Q: The target is an ABM domain-containing protein: MAVVTTFVWPEITPDLYDAARKRVRWEEESPDGCVLHVAWFTADGLNVLDIWESEEHFARFIAGRIEPVLKGEMRVRSAPQPEFFPLHRRFVAPGVSGAA

The starting binder is a nanobody: DVQLVESGGGLVQPGGSLRLSCAASGRTFSRYIMGWFRQAPGKEREFIGAIYWSGGVTYYALSEKGRFTISRDNSKNTLYLQMNSLRPEDTAVYYCAAQTGWWSWDPEDFDYWGQGTLVTVSS

Co-folded model of the target and the binder:
Amino acid sequence: MAVVTTFVWPEITPDLYDAARKRVRWEEESPDGCVLHVAWFTADGLNVLDIWESEEHFARFIAGRIEPVLKGEMRVRSAPQPEFFPLHRRFVAPGVSGAA
Amino acid sequence: DVQLVESGGGLVQPGGSLRLSCAASGRTFSRYIMGWFRQAPGKEREFIGAIYWSGGVTYYALSEKGRFTISRDNSKNTLYLQMNSLRPEDTAVYYCAAQTGWWSWDPEDFDYWGQGTLVTVSS
Repeated sequence: MAVVTTFVWPEITPDLYDAARKRVRWEEESPDGCVLHVAWFTADGLNVLDIWESEEHFARFIAGRIEPVLKGEMRVRSAPQPEFFPLHRRFVAPGVSGAA
Repeated sequence: DVQLVESGGGLVQPGGSLRLSCAASGRTFSRYIMGWFRQAPGKEREFIGAIYWSGGVTYYALSEKGRFTISRDNSKNTLYLQMNSLRPEDTAVYYCAAQTGWWSWDPEDFDYWGQGTLVTVSS
């Protein structure tokens, strides 16, 4: 069952996010089961809203691709607690491309 | 916040099996990565393995691969450790623990701990 997950990641700045994106390459080599990724910044740090085909797909991506880079290479010390909700409905307006 | 209570420890013969349970209080159990640790007399606390939120993803320390199985039942707020082919060196106090984040298996990264349950493997 597809899930919506959200979290706030205080340690991640815009520069660190961009470095992680380039190093992990999740846009060029999309992780299995990733459906949608939305990221923005507030005073509280990085905010994420994702849609995944399952919680397991998200967990595998985190353990296999995110942790080695962000913790191992970039020395990020903490990770946020995500929340998971069943996807009710997804709509994307016509003409919207993927990466922006 | 969560409170954790282990049970199921006891005396077992070498080669035997034992299932430990960890009862959690709180409606937020499913939001934690849960882990099992053990501490033998005179040794440091040792990570056994962890299980992610829904229970579909597990991670085991290399030394325990194949003999131990971690599972969780989020509807009962319970974590389990199935131990097979037990050996005298498995004698230890076994602890369950909960983590709010999702990386590092150091004891310092786990926020909540049970009191432990003793497992003795002896003929």

How does it sit?

A: All structures and binding outcomes here are computed, not measured. Numbering is sequential along each chain. In the binder's CDR3 loop, Trp102 rests in a hydrophobic target patch, with Trp103 alongside. CDR2 meets the target helix around Ala59, and CDR1 reaches target Glu83.

Q: The first trial puts isoleucine in place of Arg31, valine in place of Ser54 and arginine in place of Trp103. The originals touch target Glu83, Glu55 and Trp9, respectively. How does recognition change?

A: It is predicted to worsen. No reliable pose emerges, and no single replacement can be blamed.

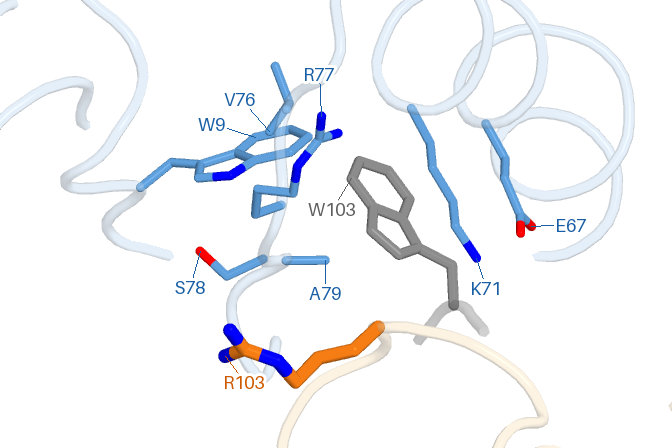
Arginine (orange) in place of Trp103 (gray), overlaid on the earlier pose near target Trp9 and Lys71 (blue). In every panel, a dashed line is a polar contact in that particular model; the text counts only contacts that most of the models share.

Q: What do phenylalanine in place of Tyr52 and tyrosine in place of Trp102 do to affinity? Tyr52 touches target Ala59, and Trp102 the patch around Phe7, Trp9 and Phe58.

A: They reduce predicted affinity. The binder's placement is uncertain, so contacts cannot explain why.

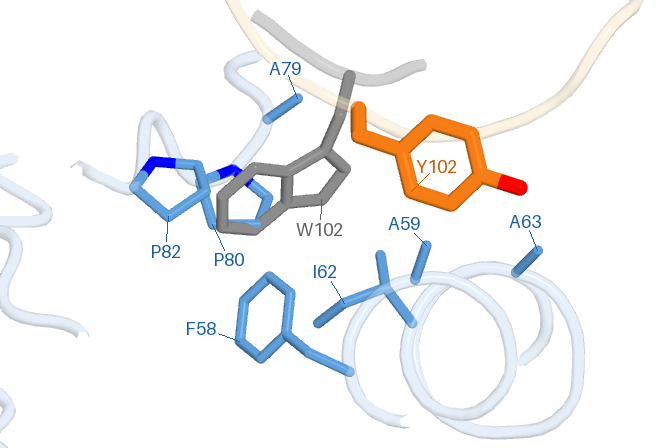
Tyrosine in place of Trp102, near target Phe58 and Ile62.

Q: Does lysine in place of Arg31, which forms a salt bridge with target Glu83, help or harm?

A: It greatly helps predicted binding, and this becomes the working design. Lys31 loses that bridge but keeps a backbone hydrogen bond to target Gln81. Elsewhere, binder Val57, Trp105 and Asp106 gain contacts with target Arg60, Glu67 and Lys71, respectively, so the binder may settle better overall.

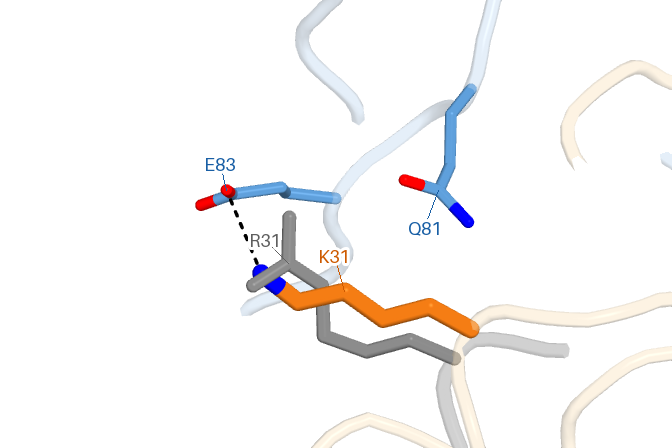
Lysine in place of Arg31, near target Gln81 and Glu83.

Q: How is recognition altered by asparagine in place of both Ser54 and Val57, with isoleucine in place of Trp102? The originals meet target Glu55, Arg60 and the hydrophobic patch.

A: Predicted recognition worsens sharply, with no dependable pose. Losing the aromatic ring may contribute.

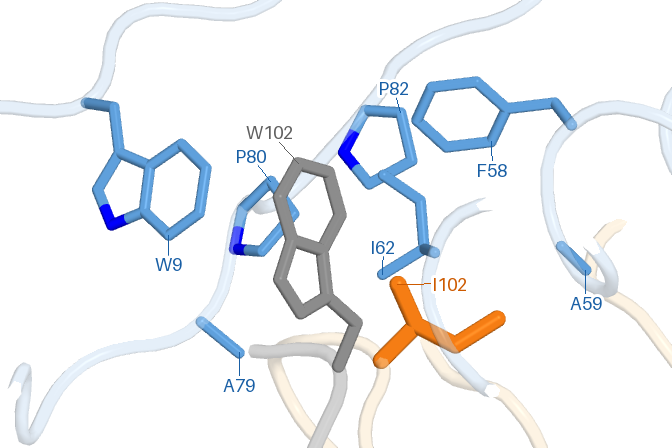
Isoleucine in place of Trp102, near target Trp9 and Phe58.

Q: Take phenylalanine in place of Tyr52, tyrosine in place of Ser54 and glutamate in place of Trp103, which contact target Ala59, Glu55 and Trp9. What happens to affinity?

A: Modelled affinity falls steeply. No clear arrangement emerges, though a charge may suit Trp103's partly nonpolar site poorly.

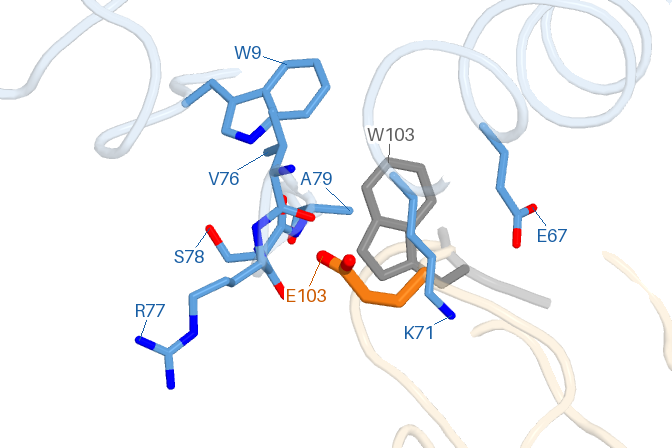
Glutamate in place of Trp103, overlaid on the earlier pose near target Trp9 and Glu67.

Q: Do serine in place of Tyr52 and tyrosine in place of Trp103, at those same Ala59 and Trp9 contacts, help or harm?

A: They badly harm predicted binding and leave the pose unresolved. Both side chains shrink, possibly costing packing.

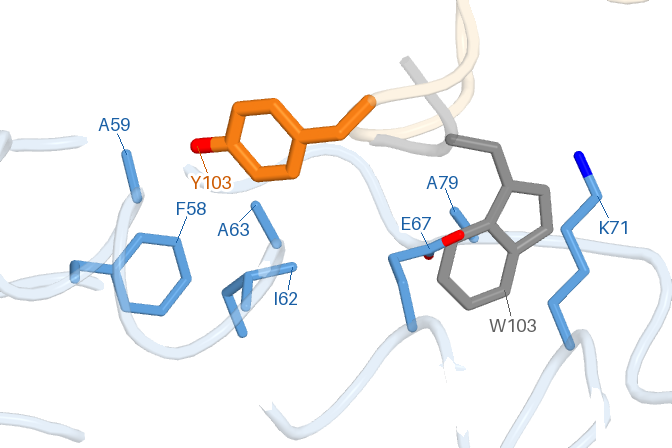
Tyrosine in place of Trp103, near target Ile62 and Glu67.

Q: Binder Gly56 only grazes target Glu56 and Arg60, while Val57 rests against both. How do histidine in place of Gly56 and arginine in place of Val57 affect recognition?

A: It is predicted to be much worse, without a trustworthy pose. Added bulk may crowd the helix.

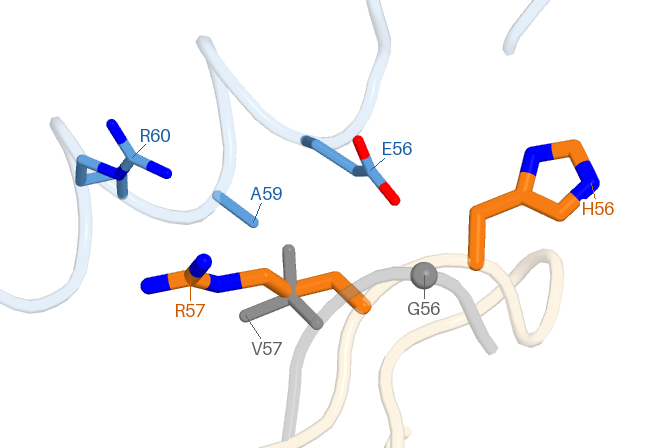
Histidine in place of Gly56 and arginine in place of Val57, near target Glu56 and Arg60.

Q: What does tyrosine in place of Trp103 do to affinity alone? The tryptophan touches target Trp9, Glu67, Lys71 and the loop around Ser78.

A: It lowers predicted affinity. The binder shifts, and the tyrosine meets target Ile62, Ala79 and the Pro80 backbone, apparently failing to hold the original site in this setting.

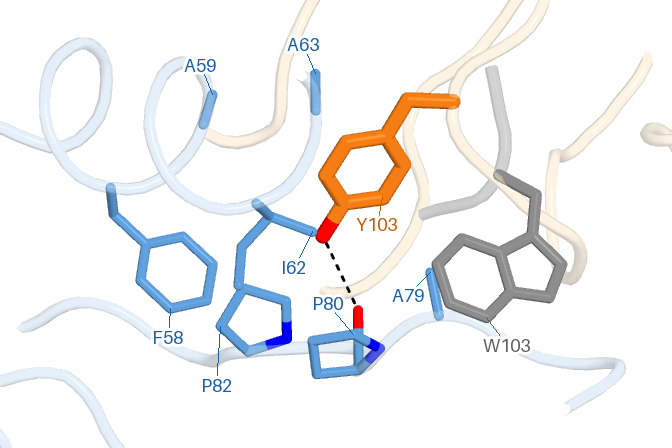
Tyrosine in place of Trp103, near target Ile62, Ala79 and Pro80.

Q: Consider phenylalanine in place of Trp102, tyrosine in place of Trp103 and valine in place of Ser104. Both tryptophans touch target Trp9, and the serine skims Glu67. Help or harm?

A: They help predicted binding, and all three enter the working design. Phe102 occupies the patch, Tyr103 hydrogen-bonds to the target backbone at Val76 and Ser78, and the backbones of Val104 and Trp105 bond to target Glu67. Tyrosine's fit therefore seems to depend on its neighbours.

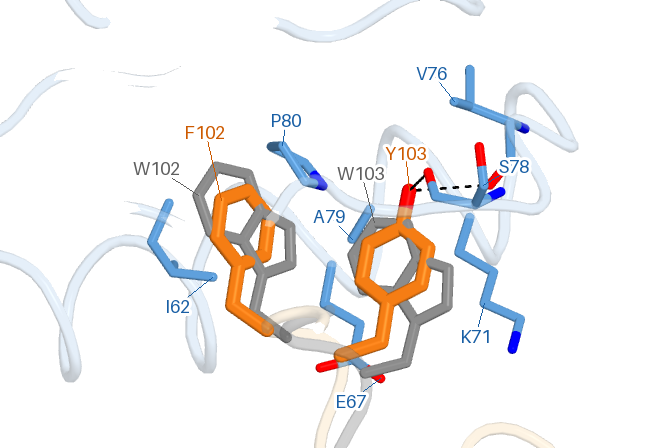
Phenylalanine in place of Trp102 and tyrosine in place of Trp103, near target Ile62, Val76 and Ser78.

Q: How does recognition respond to arginine in place of Tyr52, serine in place of Val104 and threonine in place of Trp105? Tyr52 covers target Ala59 and Ala63, and the others engage Glu67.

A: Computed recognition deteriorates severely. Without a credible pose, the cause stays open.

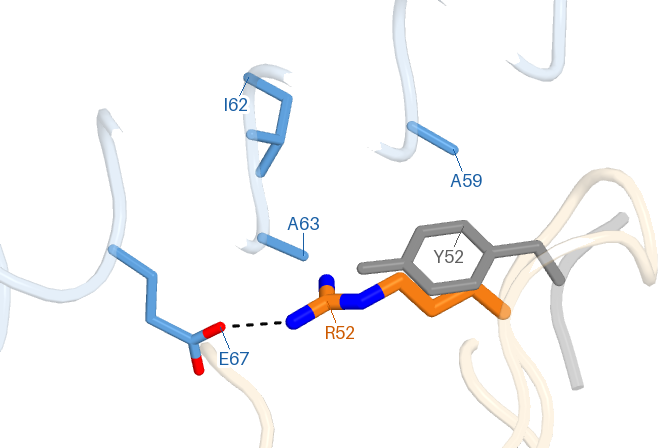
Arginine in place of Tyr52, near target Ala59 and Ala63.

Q: What about affinity with tryptophan in place of Tyr103, which bonds to the target loop, and arginine in place of Asp109, which pairs with target Lys71?

A: It is expected to drop. The tryptophan packs broadly and Arg109 bonds to the backbone of target Arg77, but the salt bridge disappears, which may outweigh these contacts.

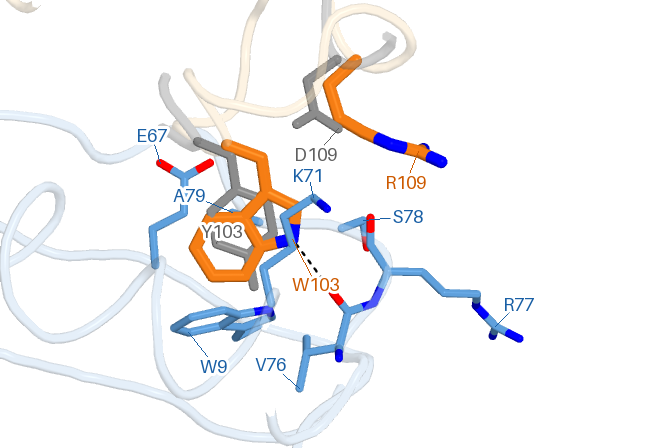
Tryptophan in place of Tyr103 and arginine in place of Asp109, near target Lys71 and Arg77.

Q: Does serine in place of Tyr103, whose ring lies between the target's helix and loop, help or harm?

A: It greatly harms predicted binding. Serine hydrogen-bonds to target Glu67 and Lys71 but loses the loop, probably being too short to span the gap.

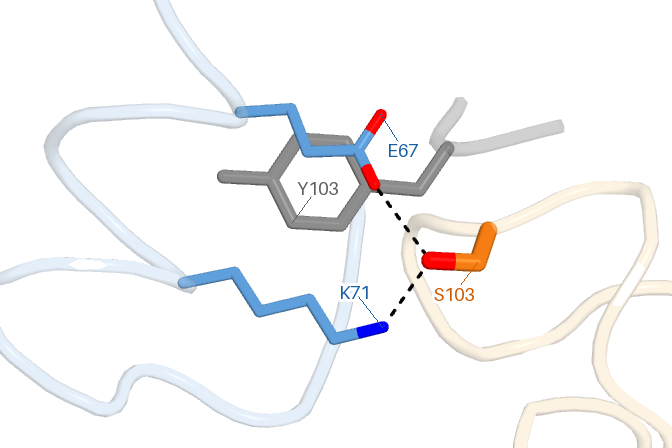
Serine in place of Tyr103, near target Glu67 and Lys71, with the old binder overlaid on the new pose.

Q: How does recognition fare with arginine in place of Tyr103, aspartate in place of Val104 and lysine in place of Asp109? The originals hold the target's loop, Glu67 and Lys71.

A: Far worse, in the predictions. The binder moves, Arg103 loses the loop, Asp104 only brushes target Lys71, and Lys109 finds no lasting partner. The altered charges may mismatch this surface.

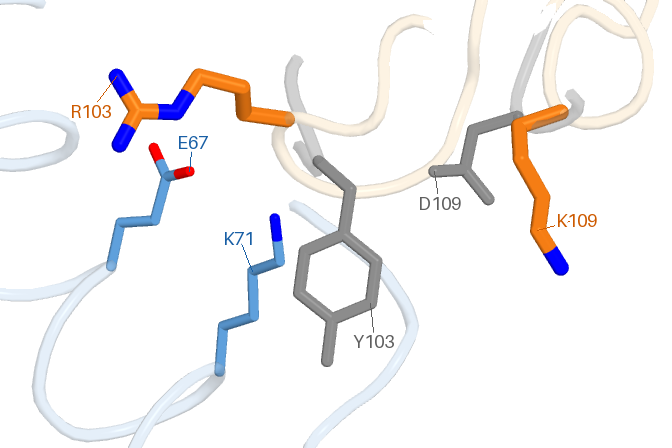
Arginine in place of Tyr103 and lysine in place of Asp109, near target Glu67 and Lys71, with the old binder overlaid on the new pose.

Q: What happens to affinity with tyrosine in place of Trp53, arginine in place of Ser54 and lysine in place of Gly56? Trp53 spans target Phe58 and Phe84, Ser54 bonds to Glu55, and Gly56 grazes Glu56.

A: Predicted affinity declines. Arg54 gains a salt bridge to target Glu55 and Lys56 touches Glu56, but Tyr53 loses the helix. Charge pairing may not repay lost packing.

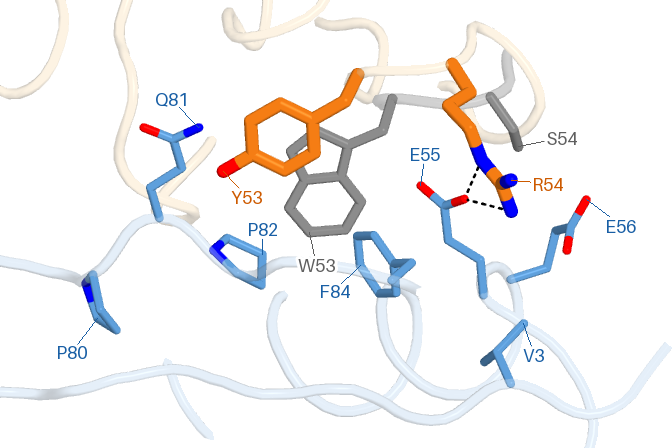
Tyrosine in place of Trp53 and arginine in place of Ser54, near target Glu55 and Phe84.

Q: Do tryptophan in place of Phe102, in the hydrophobic patch, and tyrosine in place of Phe110, which lacks consistent target contact, help or harm?

A: They help modelled binding, and both join the working design. Trp102 adds target Phe7 and Ile66, while Tyr110 remains without a steady partner. The larger ring plausibly fills the patch better, though this trial does not isolate it.

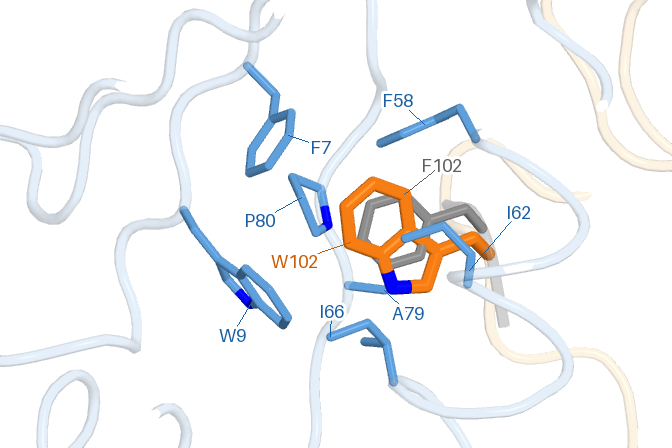
Tryptophan in place of Phe102, near target Phe7, Trp9 and Ile66.

Q: How does tryptophan in place of Tyr52, over target Ala59 and Ala63, alter recognition?

A: Predicted recognition worsens greatly. The ring trades target Ala63 for Ile62, and binder Trp53 and Val57 each lose a helix contact, suggesting crowding.

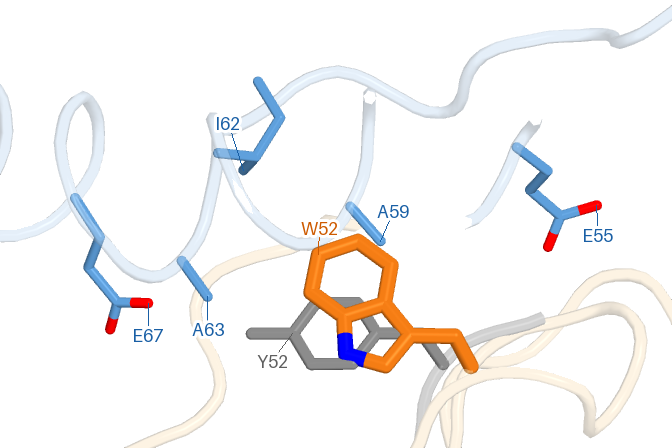
Tryptophan in place of Tyr52, near target Ala59 and Ile62.

Q: What does tyrosine in place of Val104, whose backbone bonds to target Glu67, do to affinity?

A: Predicted affinity stays about level, so valine remains. Tyrosine keeps that bond and adds packing against target Ala63 and Glu67, perhaps offset by losses elsewhere.

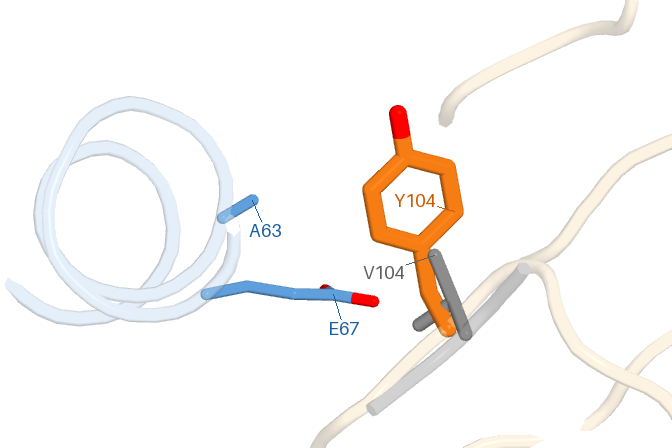
Tyrosine in place of Val104, near target Ala63 and Glu67.

Q: Does arginine in place of Tyr52, against target Ala59 and Ala63, help or harm by itself?

A: It severely harms predicted binding, with no convincing pose. A flexible, charged side chain probably suits those alanines poorly.

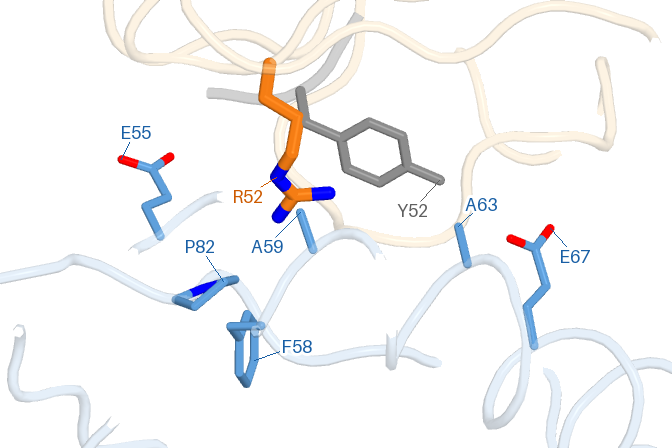
Arginine in place of Tyr52, near target Ala59 and Ala63.

Q: Which design comes out best?

A: This one, predicted to bind far better than the start: DVQLVESGGGLVQPGGSLRLSCAASGRTFSKYIMGWFRQAPGKEREFIGAIYWSGGVTYYALSEKGRFTISRDNSKNTLYLQMNSLRPEDTAVYYCAAQTGWYVWDPEDYDYWGQGTLVTVSS

It carries Lys31, Tyr103, Val104 and Tyr110, with Trp102 restored, and its interface is confidently modelled.

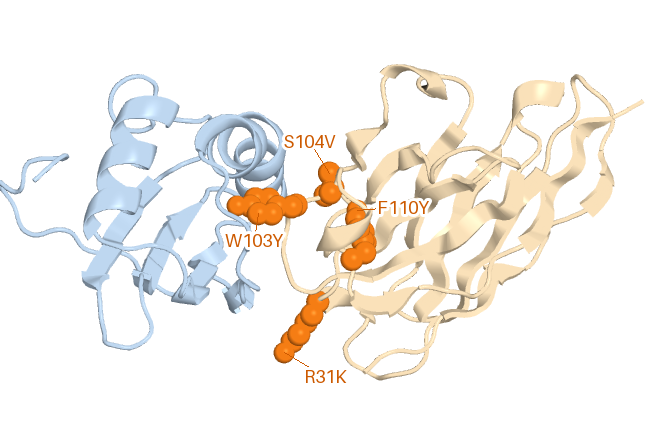
The final complex, with the target pale blue, the binder pale orange and changed side chains as orange spheres.

Q: What does this target want from a binder?

A: The predictions favor aromatic anchors: Trp102 in the hydrophobic patch, Trp53 across target Phe58 and Phe84, and Tyr52 over the helix alanines. Tyr103 links the target's helix and loop, though it is favored only alongside other replacements, including Val104.

Around these, they favor lysine over arginine at binder position 31, and retain Ser54 bonding to target Glu55, the backbones of 104 and 105 bonding to target Glu67, and Asp106 and Asp109 pairing with target Lys71.

They disfavor arginine or tryptophan at binder position 52 and serine at 103. Charges at 103, positive residues at 109 and extra bulk at 56 and 57 also look unfavorable, but that evidence comes only from combined replacements.